# A nanobody against the cystatin cpi-1 of Brugia malayi

A loop tryptophan is the landmark of this site on cpi-1, a cystatin from the filarial worm Brugia malayi. The site also takes in hydrophobic strand residues and a helix bearing several glutamates. All structures and outcomes described here were computational predictions, and none was tested experimentally.

Target sequence: REIRLSRATYNEDDEEIQEVAEKAMEQVNDQTRYRNLYKLVRVISAQTQVVAGIKYYLTILAAPTTCRKGAVGMNPMKCTIDSSKPTKQFKIEVWSAPWQNTFKVTLT

Starting nanobody: QLQLVESGGGLVQAGGSLRLSCTASGSTEVMGWFRQGPGKEREFVAYISISYGRTYYADSVKGRFTISRDNAKNTLYLQMNSLKSEDTAVYYCAAASSFFSSNYVWGKGTRVTVSS

Folding the sequences together gives this model.
Amino acid sequence: REIRLSRATYNEDDEEIQEVAEKAMEQVNDQTRYRNLYKLVRVISAQTQVVAGIKYYLTILAAPTTCRKGAVGMNPMKCTIDSSKPTKQFKIEVWSAPWQNTFKVTLT
Amino acid sequence: QLQLVESGGGLVQAGGSLRLSCTASGSTEVMGWFRQGPGKEREFVAYISISYGRTYYADSVKGRFTISRDNAKNTLYLQMNSLKSEDTAVYYCAAASSFFSSNYVWGKGTRVTVSS
């Protein structure tokens, strides 16, 4: 039985949640087959659960940038969102336990 | 070289209360309490993010324990109420200088024994 619940719900504007979602985007991009790099647009919903660390259950909106994944010399900080292309939703779970060097993103 | 010093442990009867303290010698961004009971692995108890002001509690202590921090004194507190024999453990303070850092510093621990 899994439900031991204590999931807390957070507003989309929550700063901790925004930082976690931003950090998770590297693994979201690594785990998807889109050609262009995606950037976070906003968090749609967030819940957390304390386990052996903190597990974040996020629904995020992200958009493709003008940058291609794997392009030589590409600087992700200079990539801009390509407003000509549609945004996409991702549901992810993020397991964070930094004291044991754990930050793991799972697309669900 | 960040150092953490815990205090406040002791012997208490079930149903009683204790307050643990942990003083950090330098700047911290996150701090938390962990515990290790006899024959058990170290487990997460409670955690605070200083810049976000957010607290997290293990389900086993929620409603009974309160984590708080005095930023001016670099001191973390754990108020433990309604103590149970299951809370018997060595309690460790842990901290890091940034939210995602894996470079955690650990105190030497303070022993809490809850008697029936």

Residues are numbered sequentially along each chain, without an antibody scheme. In the starting model, binder Phe34, Phe44, Tyr47 and Tyr104 gathered around that tryptophan, target Trp99, while binder Tyr52, Arg54, Tyr56, Phe99 and Phe100 met the helix. Each variant was compared with its parent, the best design up to that point.

## The long binder loop

The first variant swapped Ser98 to Gly and Tyr104 to Thr, which rendered the modelled binder slightly less sticky. Position 98 had no lasting contact in either form. Tyr104 had rested on target Pro98 and Trp99; threonine still touched Trp99 and hydrogen-bonded to the Pro98 backbone, perhaps an incomplete substitute for the ring.

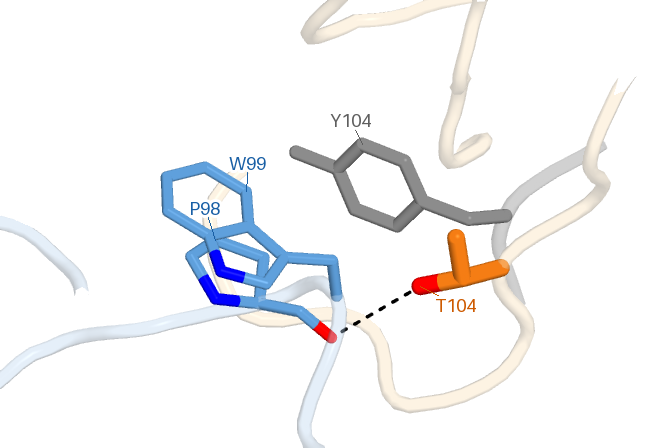
Tyr104 to Thr beside target Pro98 and Trp99, with the old side chain gray, the new one orange and target residues blue. Throughout, dashed lines are the polar contacts of just the one model drawn; some don't hold up in repeat predictions, and the text doesn't count them.

Swapping Ser102 to Tyr along with Tyr104 to Thr pushed predicted binding sharply downward. Ser102 had touched target Asn101, but this variant could not be placed reliably. Since Thr104 had cost little before, the added bulk at 102 was probably unwelcome in this combination.

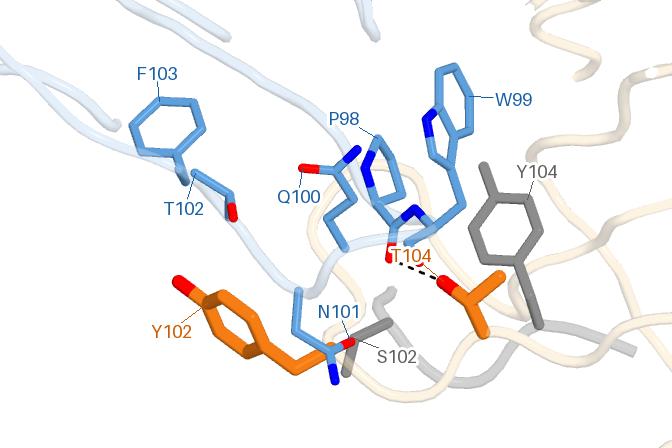
Ser102 to Tyr and Tyr104 to Thr, with target Pro98 through Phe103.

What Phe100 to Tyr did to computed binding was weaken it greatly. The phenylalanine had nestled among target Glu19, Val20, Lys23 and Phe103. No dependable complex emerged with tyrosine, whose hydroxyl may have lacked room or a hydrogen-bonding partner there.

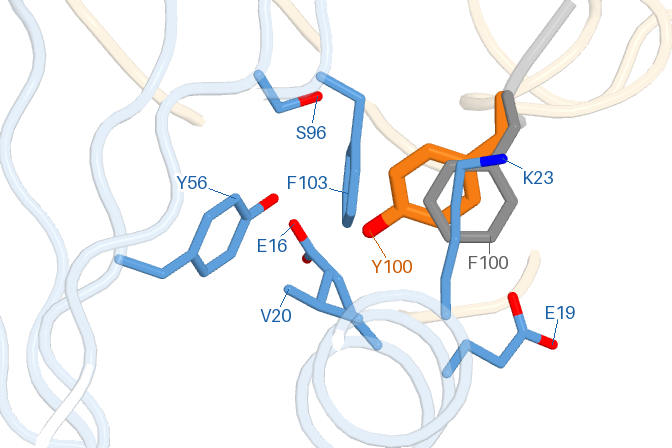
Phe100 to Tyr among target Glu19, Val20, Lys23 and Phe103.

Pairing Ser102 to Tyr with Tyr104 to Ile made the binder far less sticky in the prediction. Again its placement was uncertain. Isoleucine, although more hydrophobic than threonine, apparently could not stand in for the ring against target Pro98 and Trp99 in this pairing.

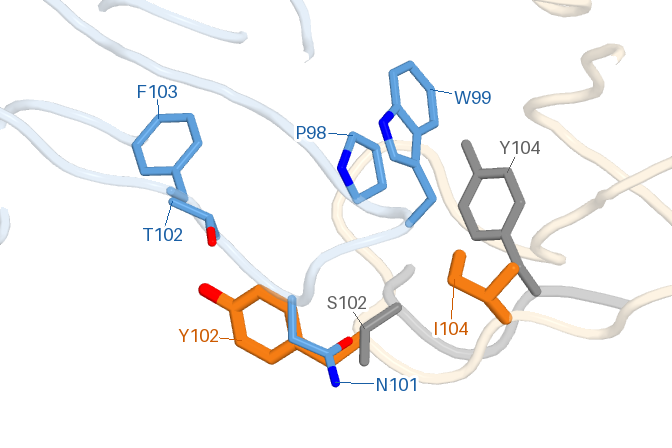
Ser102 to Tyr and Tyr104 to Ile near target Pro98, Trp99 and Asn101.

## The acidic helix and neighbouring strands

Tyr56 to Arg, combined with Ser102 to Tyr, nudged predicted binding slightly upward, and this variant became the parent. Binder Tyr56 had hydrogen-bonded to target Glu16. Arginine made a salt bridge there and a hydrogen bond to target Tyr10, while its long side chain still lay against Val50 and Ile54. Binder Tyr102, this time accompanied by Tyr104, reached target Pro98 as well as Asn101. Either swap could have supplied the gain.

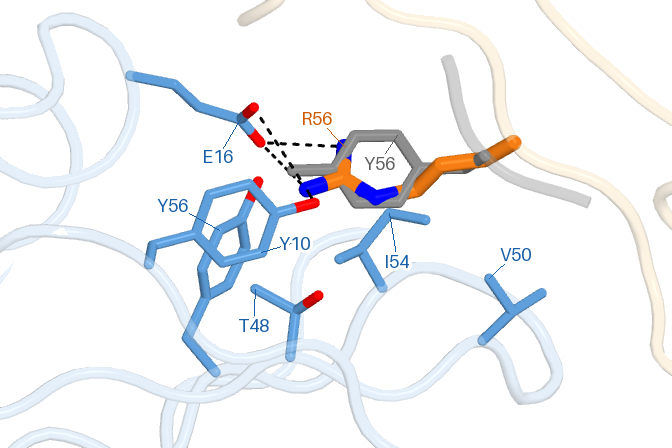
Tyr56 to Arg facing target Tyr10, Glu16, Val50 and Ile54.

The computed effect of Ser51 to Arg was to weaken binding. Serine had only grazed target Glu15, whereas arginine formed salt bridges with Glu15 and Glu19. However, binder Phe44 parted from target Trp99, and binder Phe100 from target Glu19, losses that may have outweighed the new ion pairs.

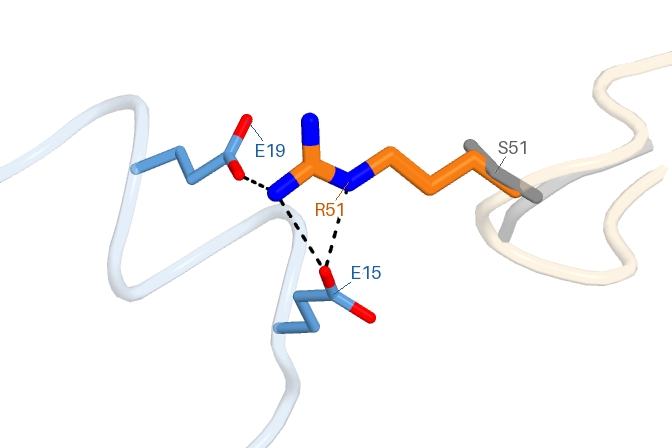
Ser51 to Arg beside target Glu15 and Glu19.

Ser51 to Arg together with Gly53 to Asp rendered the modelled binder stickier, and both swaps were carried forward. Arg51 made the same two bridges, now without the losses elsewhere. Asp53 was the only difference from the preceding variant, yet it had no persistent target contact. It may have acted indirectly, steadying the loop or offsetting the charge of the nearby arginines.

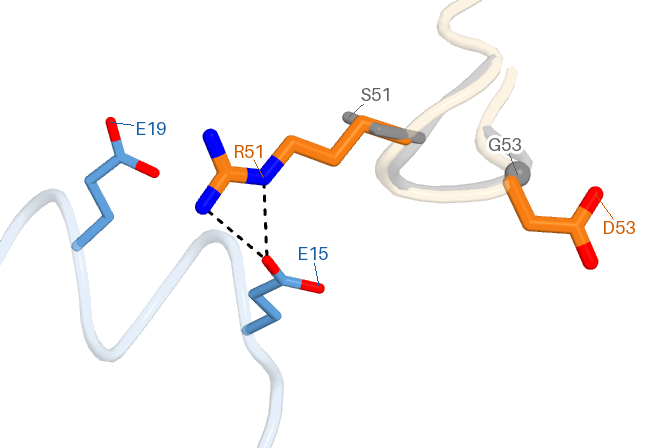
Ser51 to Arg and Gly53 to Asp, with target Glu15 and Glu19.

Arg51 to Asn with Arg56 to Tyr drove expected binding far downward. Asparagine scarcely reached target Glu15, and tyrosine offered Glu16 a hydrogen bond in place of an ion pair. Losing salt bridges to all three glutamates was the likely cause, though the share of each swap was unresolved.

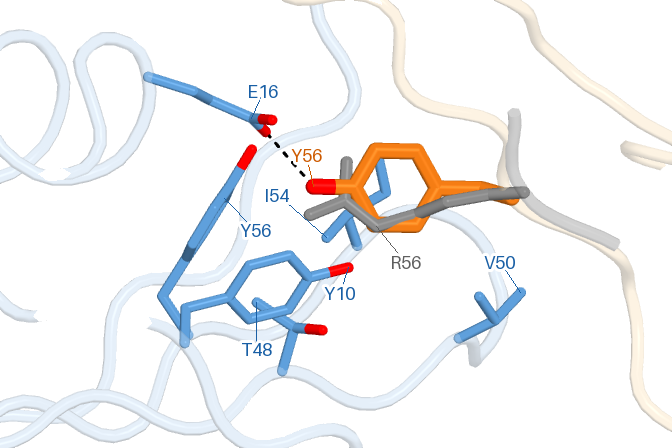
Arg56 to Tyr near target Tyr10, Glu16, Val50 and Ile54.

What Arg54 to His and Tyr104 to Phe did to predicted binding was weaken it severely. Histidine stayed against target Tyr10 but reduced the salt bridges with Asp14 and Glu16 to hydrogen bonds, and binder Arg51 lost its bridge to target Glu15. Phe104 preserved the contacts with target Pro98 and Trp99, so suspicion fell mainly, without proof, on the missing charge.

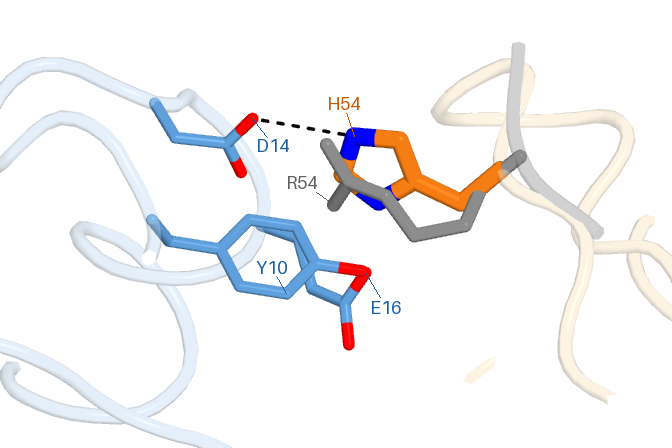
Arg54 to His beside target Tyr10, Asp14 and Glu16.

## The edge of the tryptophan loop

Returning Tyr102 to Ser left the modelled binder about as sticky as before, and the parent was retained. Serine kept target Asn101 but gave up Pro98, while binder Phe99 and Phe100 regained contacts. The ring thus seemed dispensable, which suggested that Arg56 had supplied the earlier slight gain.

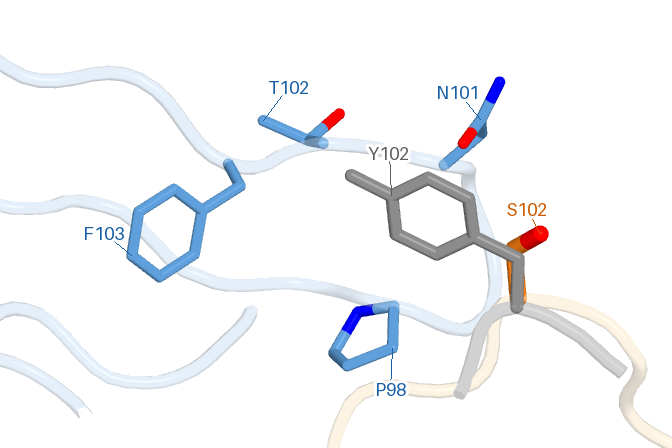
Tyr102 to Ser near target Pro98, Asn101, Thr102 and Phe103.

Tyr102 to Met pushed predicted binding upward and gave a new parent. Methionine lay against target Pro98 and Asn101 and added Thr102, while binder Tyr47 returned to target Trp99. A flexible, nonpolar chain plausibly followed this surface better than a rigid ring or a short serine.

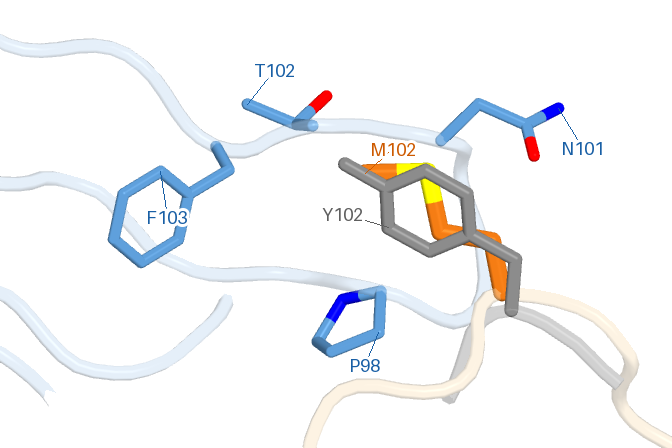
Tyr102 to Met near target Pro98, Asn101, Thr102 and Phe103.

## Around target Glu16

The computed effect of Arg54 to Leu with Arg56 to Phe was to weaken binding greatly. Neither replacement could pair with target Asp14 or Glu16, and the nanobody shifted. Leu54 now met target Arg4 and Val50, Phe56 met target Gly53 and Trp99, and binder Phe34 lost the tryptophan. The arginines had probably helped to fix the binder's orientation.

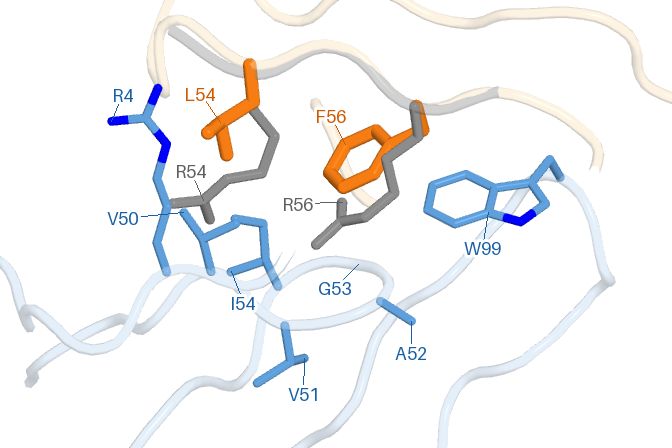
Arg54 to Leu and Arg56 to Phe, with the old binder laid onto the new pose near target Arg4, Val50, Gly53 and Trp99.

Tyr52 to Arg rendered the binder far less sticky in the model. Tyrosine had lain across target Glu15, Glu16 and Glu19, hydrogen-bonding to the last. Arginine bridged to Glu15 and Glu19, but binder Arg51 lost its own Glu15 bridge, and binder Tyr47 left target Trp99. The adjacent arginines may have competed for the same carboxylates.

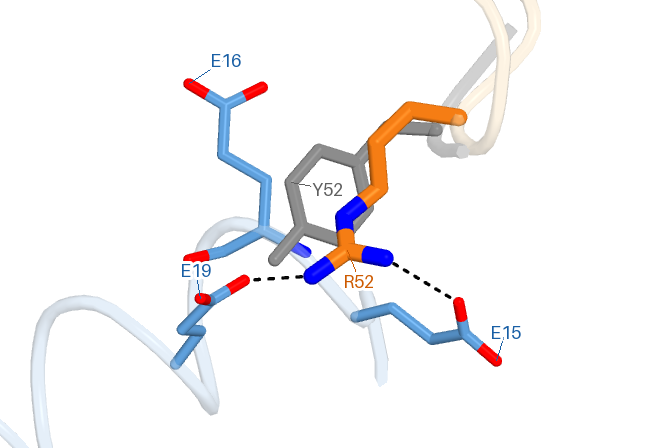
Tyr52 to Arg against target Glu15, Glu16 and Glu19.

Arg56 to Tyr, on its own, moved predicted binding downward. Tyrosine maintained contact with target Val50 and Ile54, but lost the hydrogen bond to Tyr10 and replaced the Glu16 salt bridge with a hydrogen bond. This supported the inference that arginine suited the position by serving both the acidic helix and the strands.

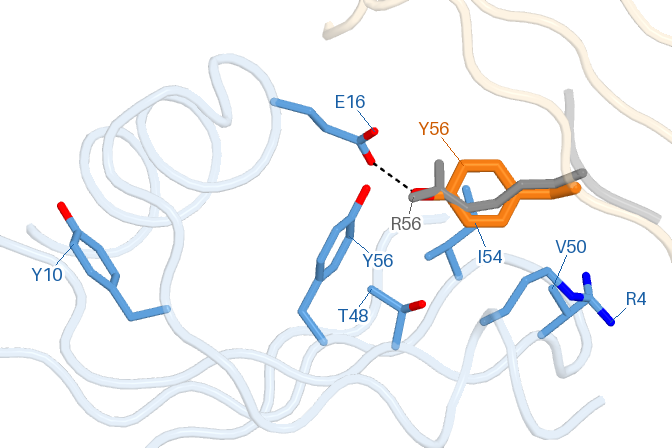
Arg56 to Tyr among target Tyr10, Glu16, Val50 and Ile54.

## The whole interface

The best design was the variant that introduced Met102. Relative to the start, it carried Ser51 to Arg, Gly53 to Asp, Tyr56 to Arg and Ser102 to Met. Its predicted binding was far better, and its interface was modelled with confidence.

Final nanobody: QLQLVESGGGLVQAGGSLRLSCTASGSTEVMGWFRQGPGKEREFVAYISIRYDRTRYADSVKGRFTISRDNAKNTLYLQMNSLKSEDTAVYYCAAASSFFSMNYVWGKGTRVTVSS

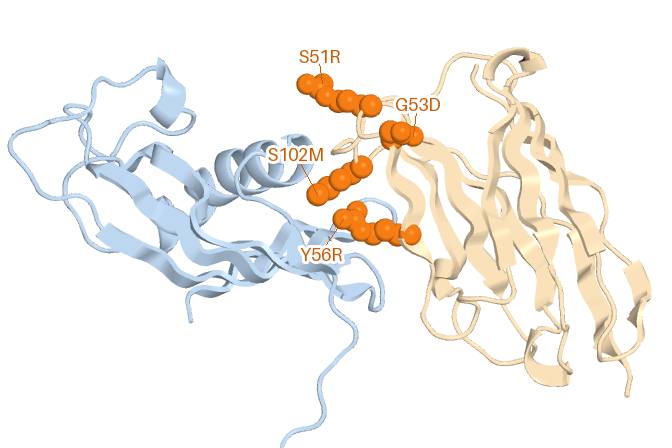
The final complex, with the target pale blue, the binder pale orange and side chains that differ from the start as orange spheres.

At the target's acidic patch, the predictions favored binder arginines at 54 and 56 for Asp14 and Glu16, and another at 51 for Glu15 and Glu19, provided binder Asp53 accompanied it. Along the helix they preferred tyrosine at binder position 52 and phenylalanine at 100. Around target Trp99, the favored design kept an aromatic cluster of Phe34, Phe44, Tyr47, Tyr104 and Trp106, of which only Tyr104 was varied, with flexible Met102 at the loop's edge.

The predictions argued against removing the charges at 54 and 56, adding a further arginine at 52, placing a hydroxyl on Phe100, or combining tyrosine at 102 with a smaller, nonaromatic residue at 104. New salt bridges appeared to pay only when the surrounding contacts largely survived.